# A helical minibinder against a transcription activator effector-binding protein

The target is a transcription activator effector-binding protein from Bacillaceae, or possibly one domain of it: MTLKYIKEESRTLIGFHILCSEAAYGKEIASASRVLSKEFPASTCQIGAFIPGPCEKDEDGYWLGVPLEEAGEKRAGMSVLTIPAQTYAVMTHTGSGVDIRRTYETLHSIMDVNGYERIFTSFCMEVYRRWGNQEELVVDLYEPVAAKGDILHD

The starting binder has 94 residues: REEREEEREERVEIFREMSRQFQEYLRRLRKIKRSEGRSSRELREALQDLKRLKRNFQKFYGEAEEDGDADDEEMDEVLEEMEELIEEVREALQ

Co-folded model of the target and the binder:
């Protein structure tokens, strides 16, 4: 398990902004994923993004899309999300979605020891390189981080 | 069809593991809520982790519902419990 620290430039996703009742999120995300696979069969990934803490109304919910550079152009009926430049701690998860929490626990433990803390008001990302079967995922987990002491307290 | 008993048993085992993970987070959150000197950072981390666990649960069972494999009231009850706990943590942060 290898943890990387990556400063990412701004990234634009083409896909769906999902904001619905909690009971509907699973169905809506699965449906969006199927549409993206049909519309962009050559795409190398699907990217999920959300802000876990306080955010503006138009940032709320869950975004699922493909990178603009792989989509080529916007599609009618799809949404666009631009994720600001941000430093991330990144770890790859392979296997069942049931175990993603354990991978996050490892990621969070290592980043804390290395002097980083989570940013709750920035987008976190999950970059799925293999998807569609929740038992056989390959997903890069992107946790937005800052060095301890760089975040203003109080 | 009912011929796929092995697949059903596998899903039950996955559901049990996710329920166990949920119960572990509940125990952790109760300790944080009762702790004198608990930090809002710890509560925010717990909230983020709960939201991720919930989203992961939703993704897993959302696929099962669309395939026609699941109409499980127990899964809906777990989701409601997760949402109640998340709201409780949000209120504690205010």
């Amino acid at each position: 398990m290898t943890l990387k620290y990556i400063k990412e430039e701004s990234r634009t996703l083409i896909g769906f902004h999902i904001l619905c009742s909690e009971a509907a999120y699973g169905k809506e995300i699965a449906s969006a994923s199927r549409v993206l696979s049909k519309e962009f069969p050559a795409s190398t990934c699907q990217i999920g993004a959300f802000i876990p803490g306080p955010c503006e109304k138009d940032e709320d919910g869950y975004w699922l899309g493909v990178p603009l550079e792989e989509a080529g152009e916007k599609r009618a009926g799809m949404s666009v999300l631009t994720i600001p430049a941000q430093t991330y701690a990144v770890m790859t998860h392979t296997g069942s979605g049931v175990d993603i929490r354990r991978t996050y626990e490892t990621l969070h433990s290592i980043m804390d020891v290395n002097g980083y803390e989570r940013i709750f008001t920035s987008f976190c990302m999950e970059v799925y390189r293999r998807w569609g079967n929740q038992e056989e995922l390959v997903v890069d987990l992107y946790e937005p981080v800052a060095a301890k002491g760089d975040i203003l307290h109080d | 069809r009912e011929e796929r008993e092995e697949e059903r048993e596998e899903r039950v085992e996955i559901f049990r593991e996710m329920s166990r993970q949920f119960q572990e987070y509940l125990r952790r959150l109760r300790k944080i809520k009762r702790s004198e000197g608990r930090s809002s950072r710890e509560l925010r981390e717990a909230l983020q982790d709960l939201k991720r666990l919930k989203r992961n649960f939703q993704k897993f069972y959302g696929e099962a519902e669309e395939d026609g494999d699941a109409d499980d009231e127990e899964m809906d009850e777990v989701l409601e419990e997760m949402e109640e706990l998340i709201e409780e943590v949000r209120e504690a942060l205010q």

The site spans two helical stretches of the target, E22 to R34 and G97 to H108, and the strands and loops beside them. It mixes acidic E22, E126 and E143, basic R101 and R118, and nonpolar V98 and F120. Binder helix 2 runs across the site, with helix 1 alongside near the target's V98. All structures and outcomes here come from computational prediction and assessment of the interface, not from measurement.

## Where helices 1 and 2 meet the target

What do E17Y, E45Q and F60I do to the starting binder? They are predicted to diminish binding greatly. In the starting design, binder E17 rests against target V98, E45 against target R118 and F120, and F60 against target Q134. The mutant cannot be placed reliably, so its new contacts are unknown. Removing a charge beside R118 or an aromatic ring beside Q134 could each contribute.

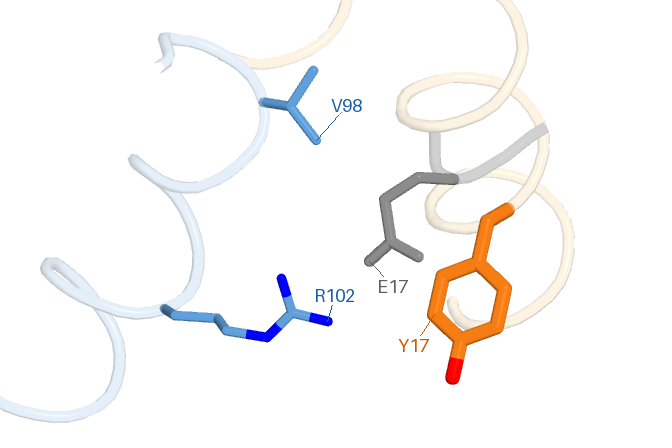
E17Y is overlaid on the earlier pose near target V98 and R102, with the old side chain gray, the new one orange and target residues blue. In every panel, a dashed line is a polar contact in that particular model; the text counts only contacts that most of the models share.

How does the starting binder respond to Y25A, E45S and D49N? The result is a large predicted loss, again without a dependable pose. Alanine removes the ring that lay against target R101. The other substitutions neutralize both acids beside target R118, including its salt-bridge partner D49, which probably suits this basic patch poorly.

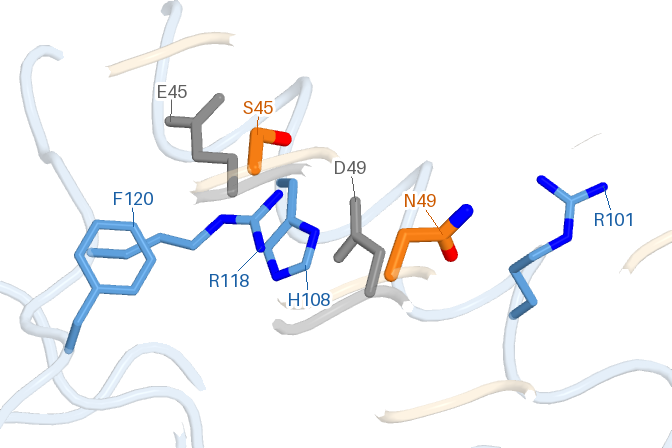
E45S and D49N are overlaid on the earlier pose beside target R101, H108, R118 and F120.

What about I14N, R44M and K59H? Predicted binding is essentially unchanged, and the starting design remains the running best. Binder N14 keeps contact with target V98 and hydrogen-bonds to E135, while M44 touches target P54 as well as F120. H59 still meets target I29 but gives up the lysine's hydrogen bonds to Y62 and Y128 and its salt bridge to E126. Either that network is dispensable or the other substitutions compensate.

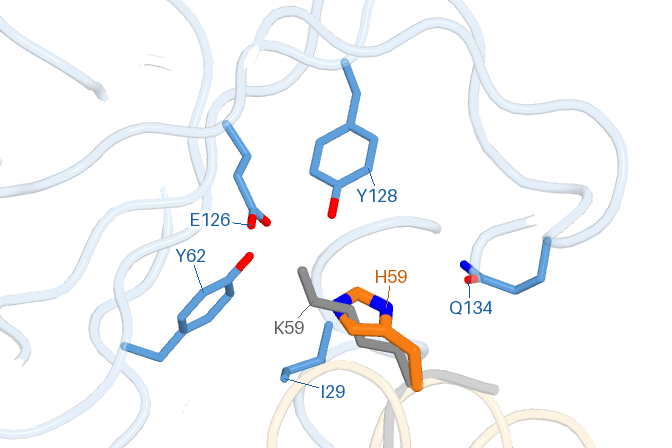
K59H is shown with target I29, Y62, E126, Y128 and Q134.

## Helix 1 and the far end of helix 2

Where do R4L, I14E and R34P lead? They bring a predicted gain, and this mutant becomes the running best. Binder positions 4 and 34 make no lasting target contact before or after. E14 loses the isoleucine's contact with target V98 and sits beside the like-charged E135. Binder Q21 and E24 also lose polar links to target V98 and R101, respectively. The contacts do not explain the gain, though proline in the loop at 34 might stiffen the binder.

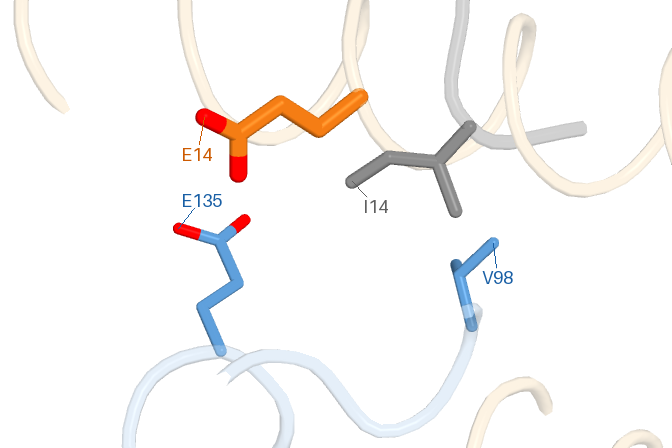
I14E is shown with target V98 and E135.

What happens when N56D, K59D and E63L are added? Predicted binding falls sharply, and no reliable pose emerges. Binder N56 hydrogen-bonded to the backbone of target G97, and aspartate lacks its side-chain donor. D59 would put an acid where lysine paired with target E126, a harsher change than histidine. L63 replaces a glutamate that lay against target Q134.

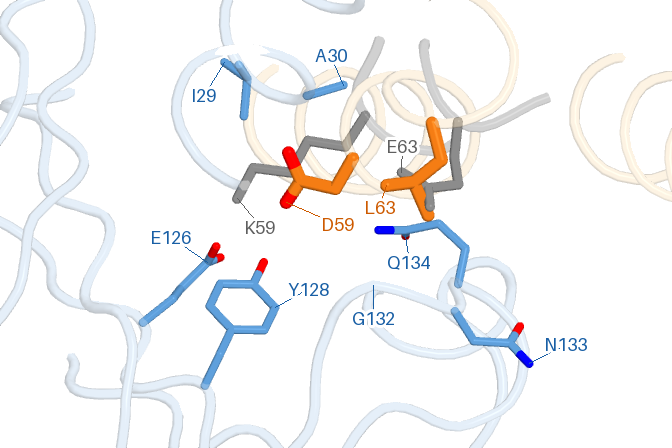
K59D and E63L are overlaid on the earlier pose near target I29, A30, E126, Y128 and Q134.

How do M18R, R28Q and E65Y fare? They are predicted to boost binding, and all three join the running best. Binder R28 sat near the like-charged target R101, whereas neutral Q28 nestles against it and hydrogen-bonds to the backbone of V98. Binder D49 also gains a salt bridge to R101, and E14 no longer sits near target E135. R18 loses the methionine's contact with V98, and Y65 has no lasting partner. Relief of charge repulsion is a plausible cause, although no substitution is tested alone.

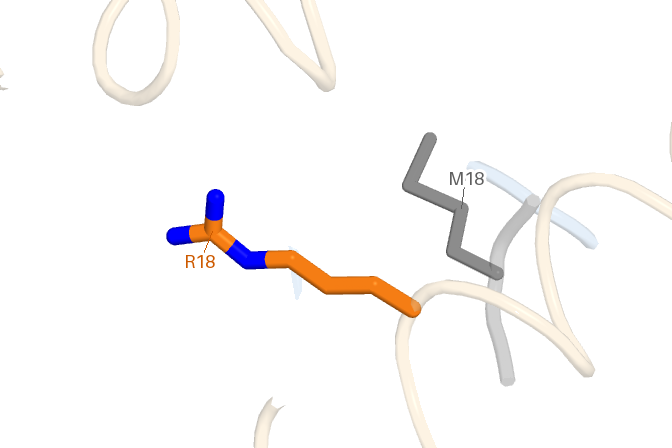
M18R is shown with the old binder overlaid on the new pose and no target residue close enough to draw.

## Along helix 2

What comes of L47Y, F60V and E63D? A large predicted loss follows, with the binder's placement uncertain. Binder L47 had no lasting target contact and E63 only grazed target A30, but F60 lay against target G97, V98, Q134 and E135. Valine, like isoleucine earlier, may be too small to cover that surface, and both are less comfortable in a helix.

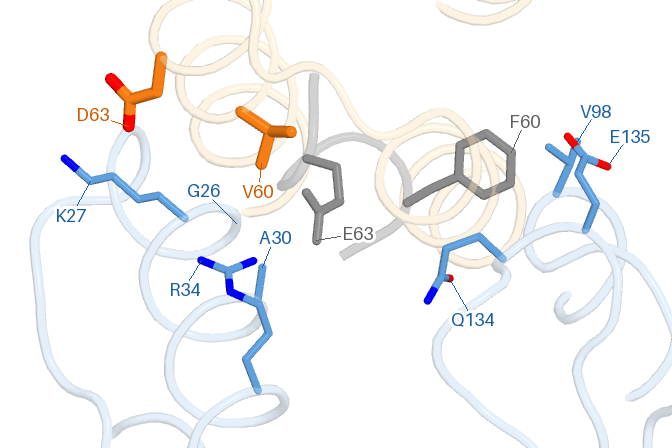
F60V and E63D are overlaid on the earlier pose near target A30, V98, Q134 and E135.

And K51R, L53D and A70L? These are predicted to diminish binding severely, leaving no trustworthy pose. Binder K51 hydrogen-bonded to the backbone of target P52, which arginine could in principle also do. L53 only brushed target R101, and A70 lies in a loop with no steady partner. The contacts explain little, but aspartate at 53 may disturb the binder's own helix.

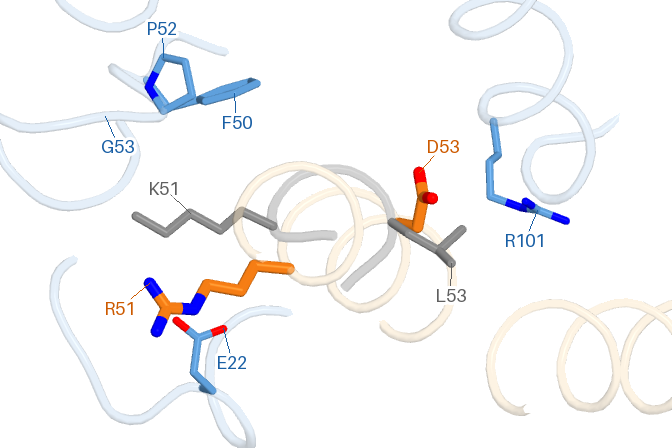
K51R and L53D are shown with target E22, F50, P52, G53 and R101.

What is the effect of D49E, Q58F and K59R? The predicted loss is large and the pose unresolved. Binder D49 bridged target R101 and R118, and K59 reached target Y62, E126 and Y128. Their replacements keep the charges but change reach and shape. Phenylalanine cannot make Q58's hydrogen bonds to the side chain and backbone of target E22. Preserving charge is not enough in this combination.

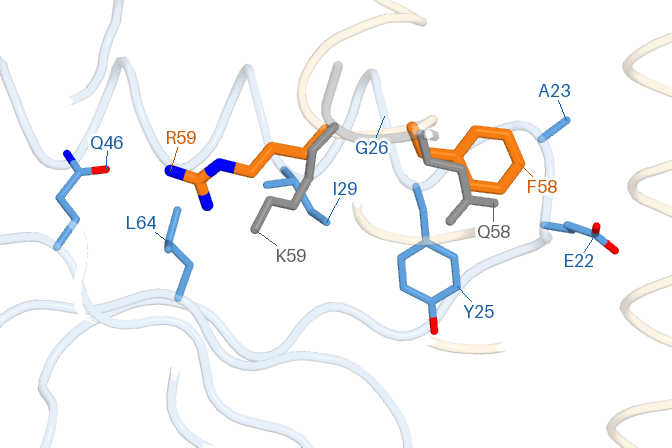
K59R and Q58F are shown near target E22, Y25, G26 and I29.

How does the running best take E45Q, R55H and N56V? Binding is predicted to diminish markedly, with no convincing placement. Binder R55 formed a salt bridge with target E22 while lying along target Y25, I29 and Y62. Shorter, mostly neutral histidine is unlikely to do both. Valine cannot replace N56's hydrogen bond to target G97, and Q45 removes an acid beside target R118.

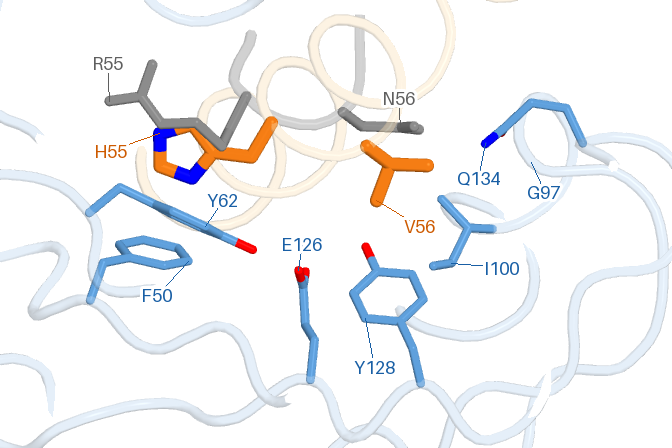
R55H and N56V are shown near target F50, Y62, G97, E126 and Y128.

What follows from Q21F, E45Y and D49Q? This is another large predicted loss without a reliable pose. Binder Q21 touched target V98 and hydrogen-bonded to E135, a bond phenylalanine cannot form. Y45 and Q49 leave neither position acidic beside target R118, probably forfeiting the salt bridges from 49 to both target arginines.

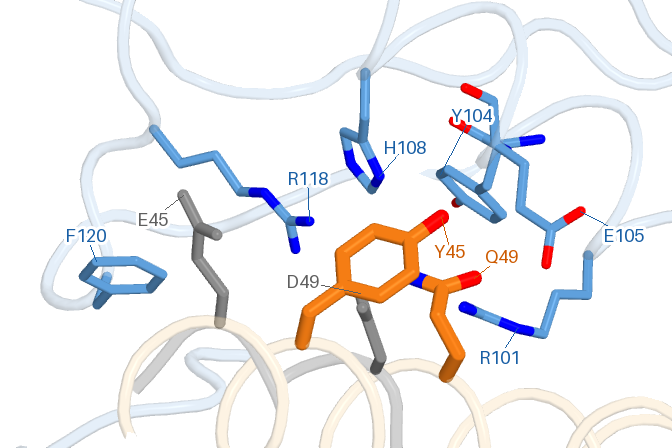
E45Y and D49Q are overlaid on the earlier pose near target R101, H108, R118 and F120.

What do Q48M, R52I and Q58K produce? They give a steep predicted loss and an uncertain pose. Binder Q48 hydrogen-bonded to target R118 and E143, while R52 paired with E143 and lay against target F50, Y104 and C124. Nonpolar replacements would leave E143 without either partner. K58 could attract target E22, but may not reproduce glutamine's hydrogen bonding.

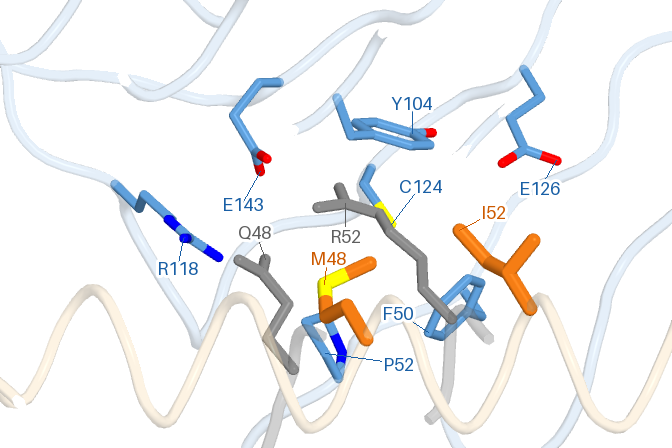
R52I and Q48M are overlaid on the earlier pose near target F50, Y104, R118 and E143.

## Around the target's V98, R101 and R118

What changes with Y25D, Q28E and G62V? Predicted binding drops heavily, and the mutant has no dependable placement. Binder D25 would replace a ring resting on nonpolar target V98 with a small acid. E28 might attract target R101 but lacks the amide donor for V98's backbone. Binder G62 skimmed target G26, K27 and A30, where valine may not have room.

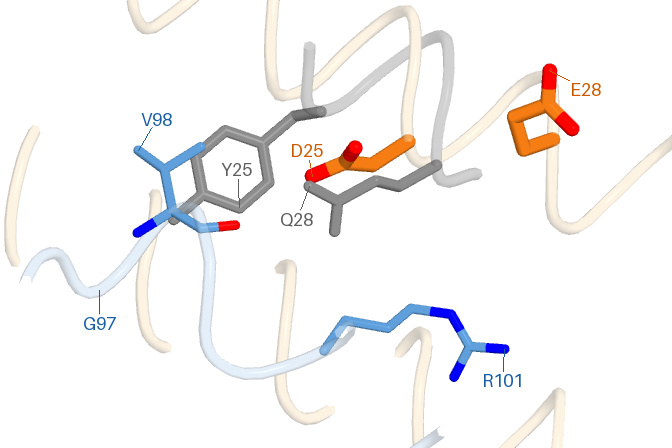
Y25D and Q28E are overlaid on the earlier pose beside target G97, V98 and R101.

How do Q48Y, D49W and K59F work out? They bring a large predicted loss, although a pose is retained. Binder Y48 hydrogen-bonds to target H108 and E143, but no longer to R118. W49 spreads over target R101, Y104, E105 and H108, giving up aspartate's salt bridges. F59 touches target I29, Y128 and Q134 without lysine's polar links. Binder E45 gains a salt bridge to R118, while R41 loses one to target E117. Broader contact apparently fails to repay the lost polar pairings.

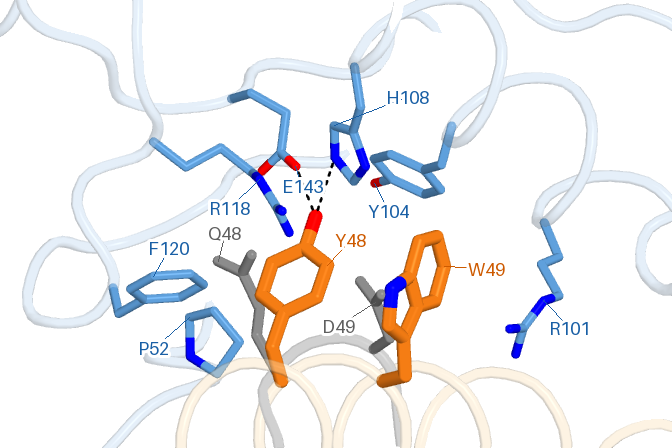
Q48Y and D49W are shown with target R101, Y104, H108, R118, F120 and E143.

What is the outcome of I32Y, E45L and N56D? The mutant is predicted to diminish binding substantially and cannot be positioned with confidence. Tyrosine adds bulk where binder I32 met target R101. Leucine at 45 could suit target F120 but offers R118 no charge, and D56 again lacks the donor for target G97's backbone.

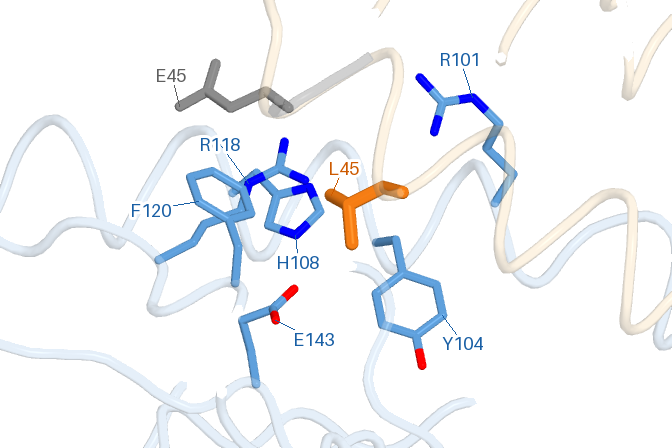
E45L is overlaid on the earlier pose near target R101, H108, R118 and F120.

Where do Q28R, E45W and Q48E leave the design? They leave it with a large predicted loss and no settled pose. Restoring binder R28 probably revives repulsion with target R101. W45 puts a bulky ring in glutamate's place beside target R118 and F120, and E48 would set an acid against target E143, glutamine's hydrogen-bond partner.

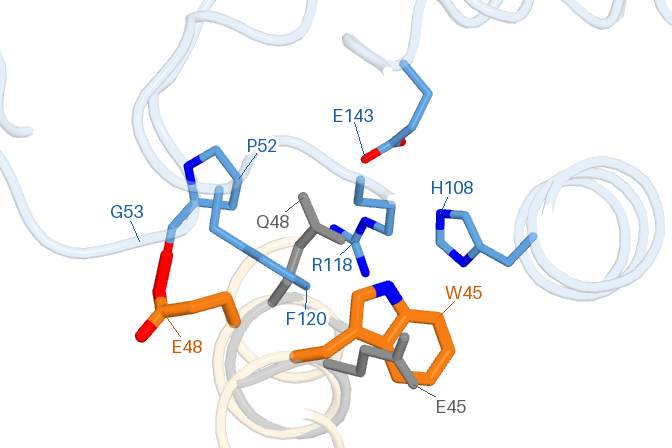
Q48E and E45W are shown near target P52, H108, R118, F120 and E143.

What happens with Q21E, E45R and K59L? A large loss is predicted, with the pose in doubt. Binder E21 would face acidic target E135, and R45 basic target R118, so both may be repelled. Leucine at 59 could still touch target I29 but cannot make lysine's bonds to Y62, E126 and Y128.

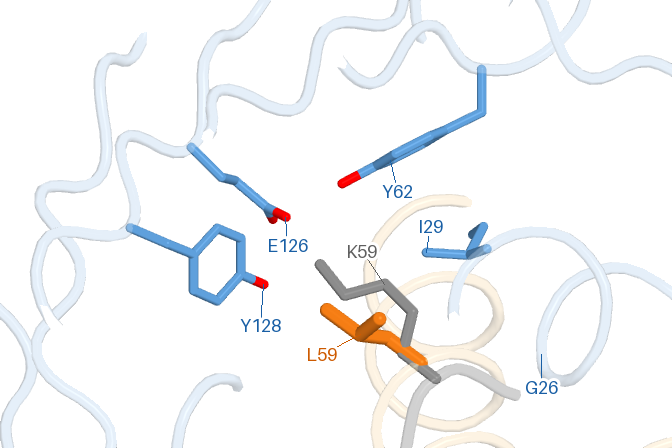
K59L is shown with target G26, I29, Y62, E126 and Y128.

## The whole interface

The best design overall carries R4L, I14E, M18R, R28Q, R34P and E65Y, a large predicted gain over the start with a confidently modelled interface. Its sequence is: REELEEEREERVEEFRERSRQFQEYLRQLRKIKPSEGRSSRELREALQDLKRLKRNFQKFYGEAYEDGDADDEEMDEVLEEMEELIEEVREALQ

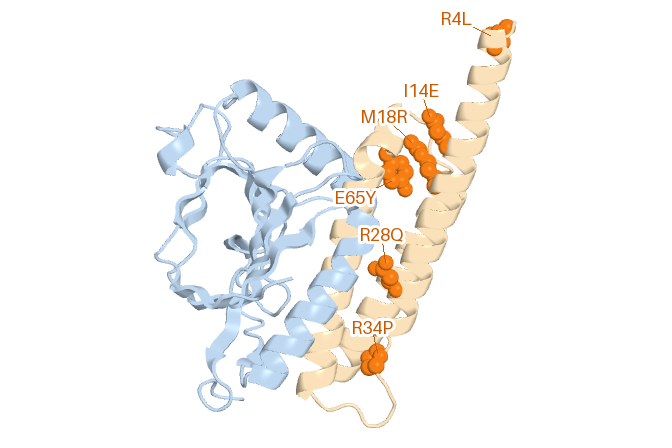
The final complex has the target in pale blue, the binder in pale orange and side chains that differ from the start as orange spheres.

What does this target want from a binder? The predictions favor keeping the contact face of helix 2, with each polar group matched to its partner. Because substitutions always came in groups, preferences at single positions remain inferences.

On the binder, the favored pattern is acidic E45 and D49 beside the target's basic R118 and R101 patch, with Q48 and R52 serving target E143. R55 and Q58 engage target E22, N56 bonds to target G97's backbone, and aromatic F60 covers the surface between target V98 and Q134. K59 suits target E126 and the neighboring tyrosines, though histidine is tolerated in one combination. In helix 1, the predictions favor Y25 against target V98 and neutral amides at 21 and 28, near target E135 and R101.

They disfavor like charges facing target R101, R118, E126 or E143, removing the donors that reach the target's backbone, and trading salt bridges for bulky rings simply to enlarge the contact surface.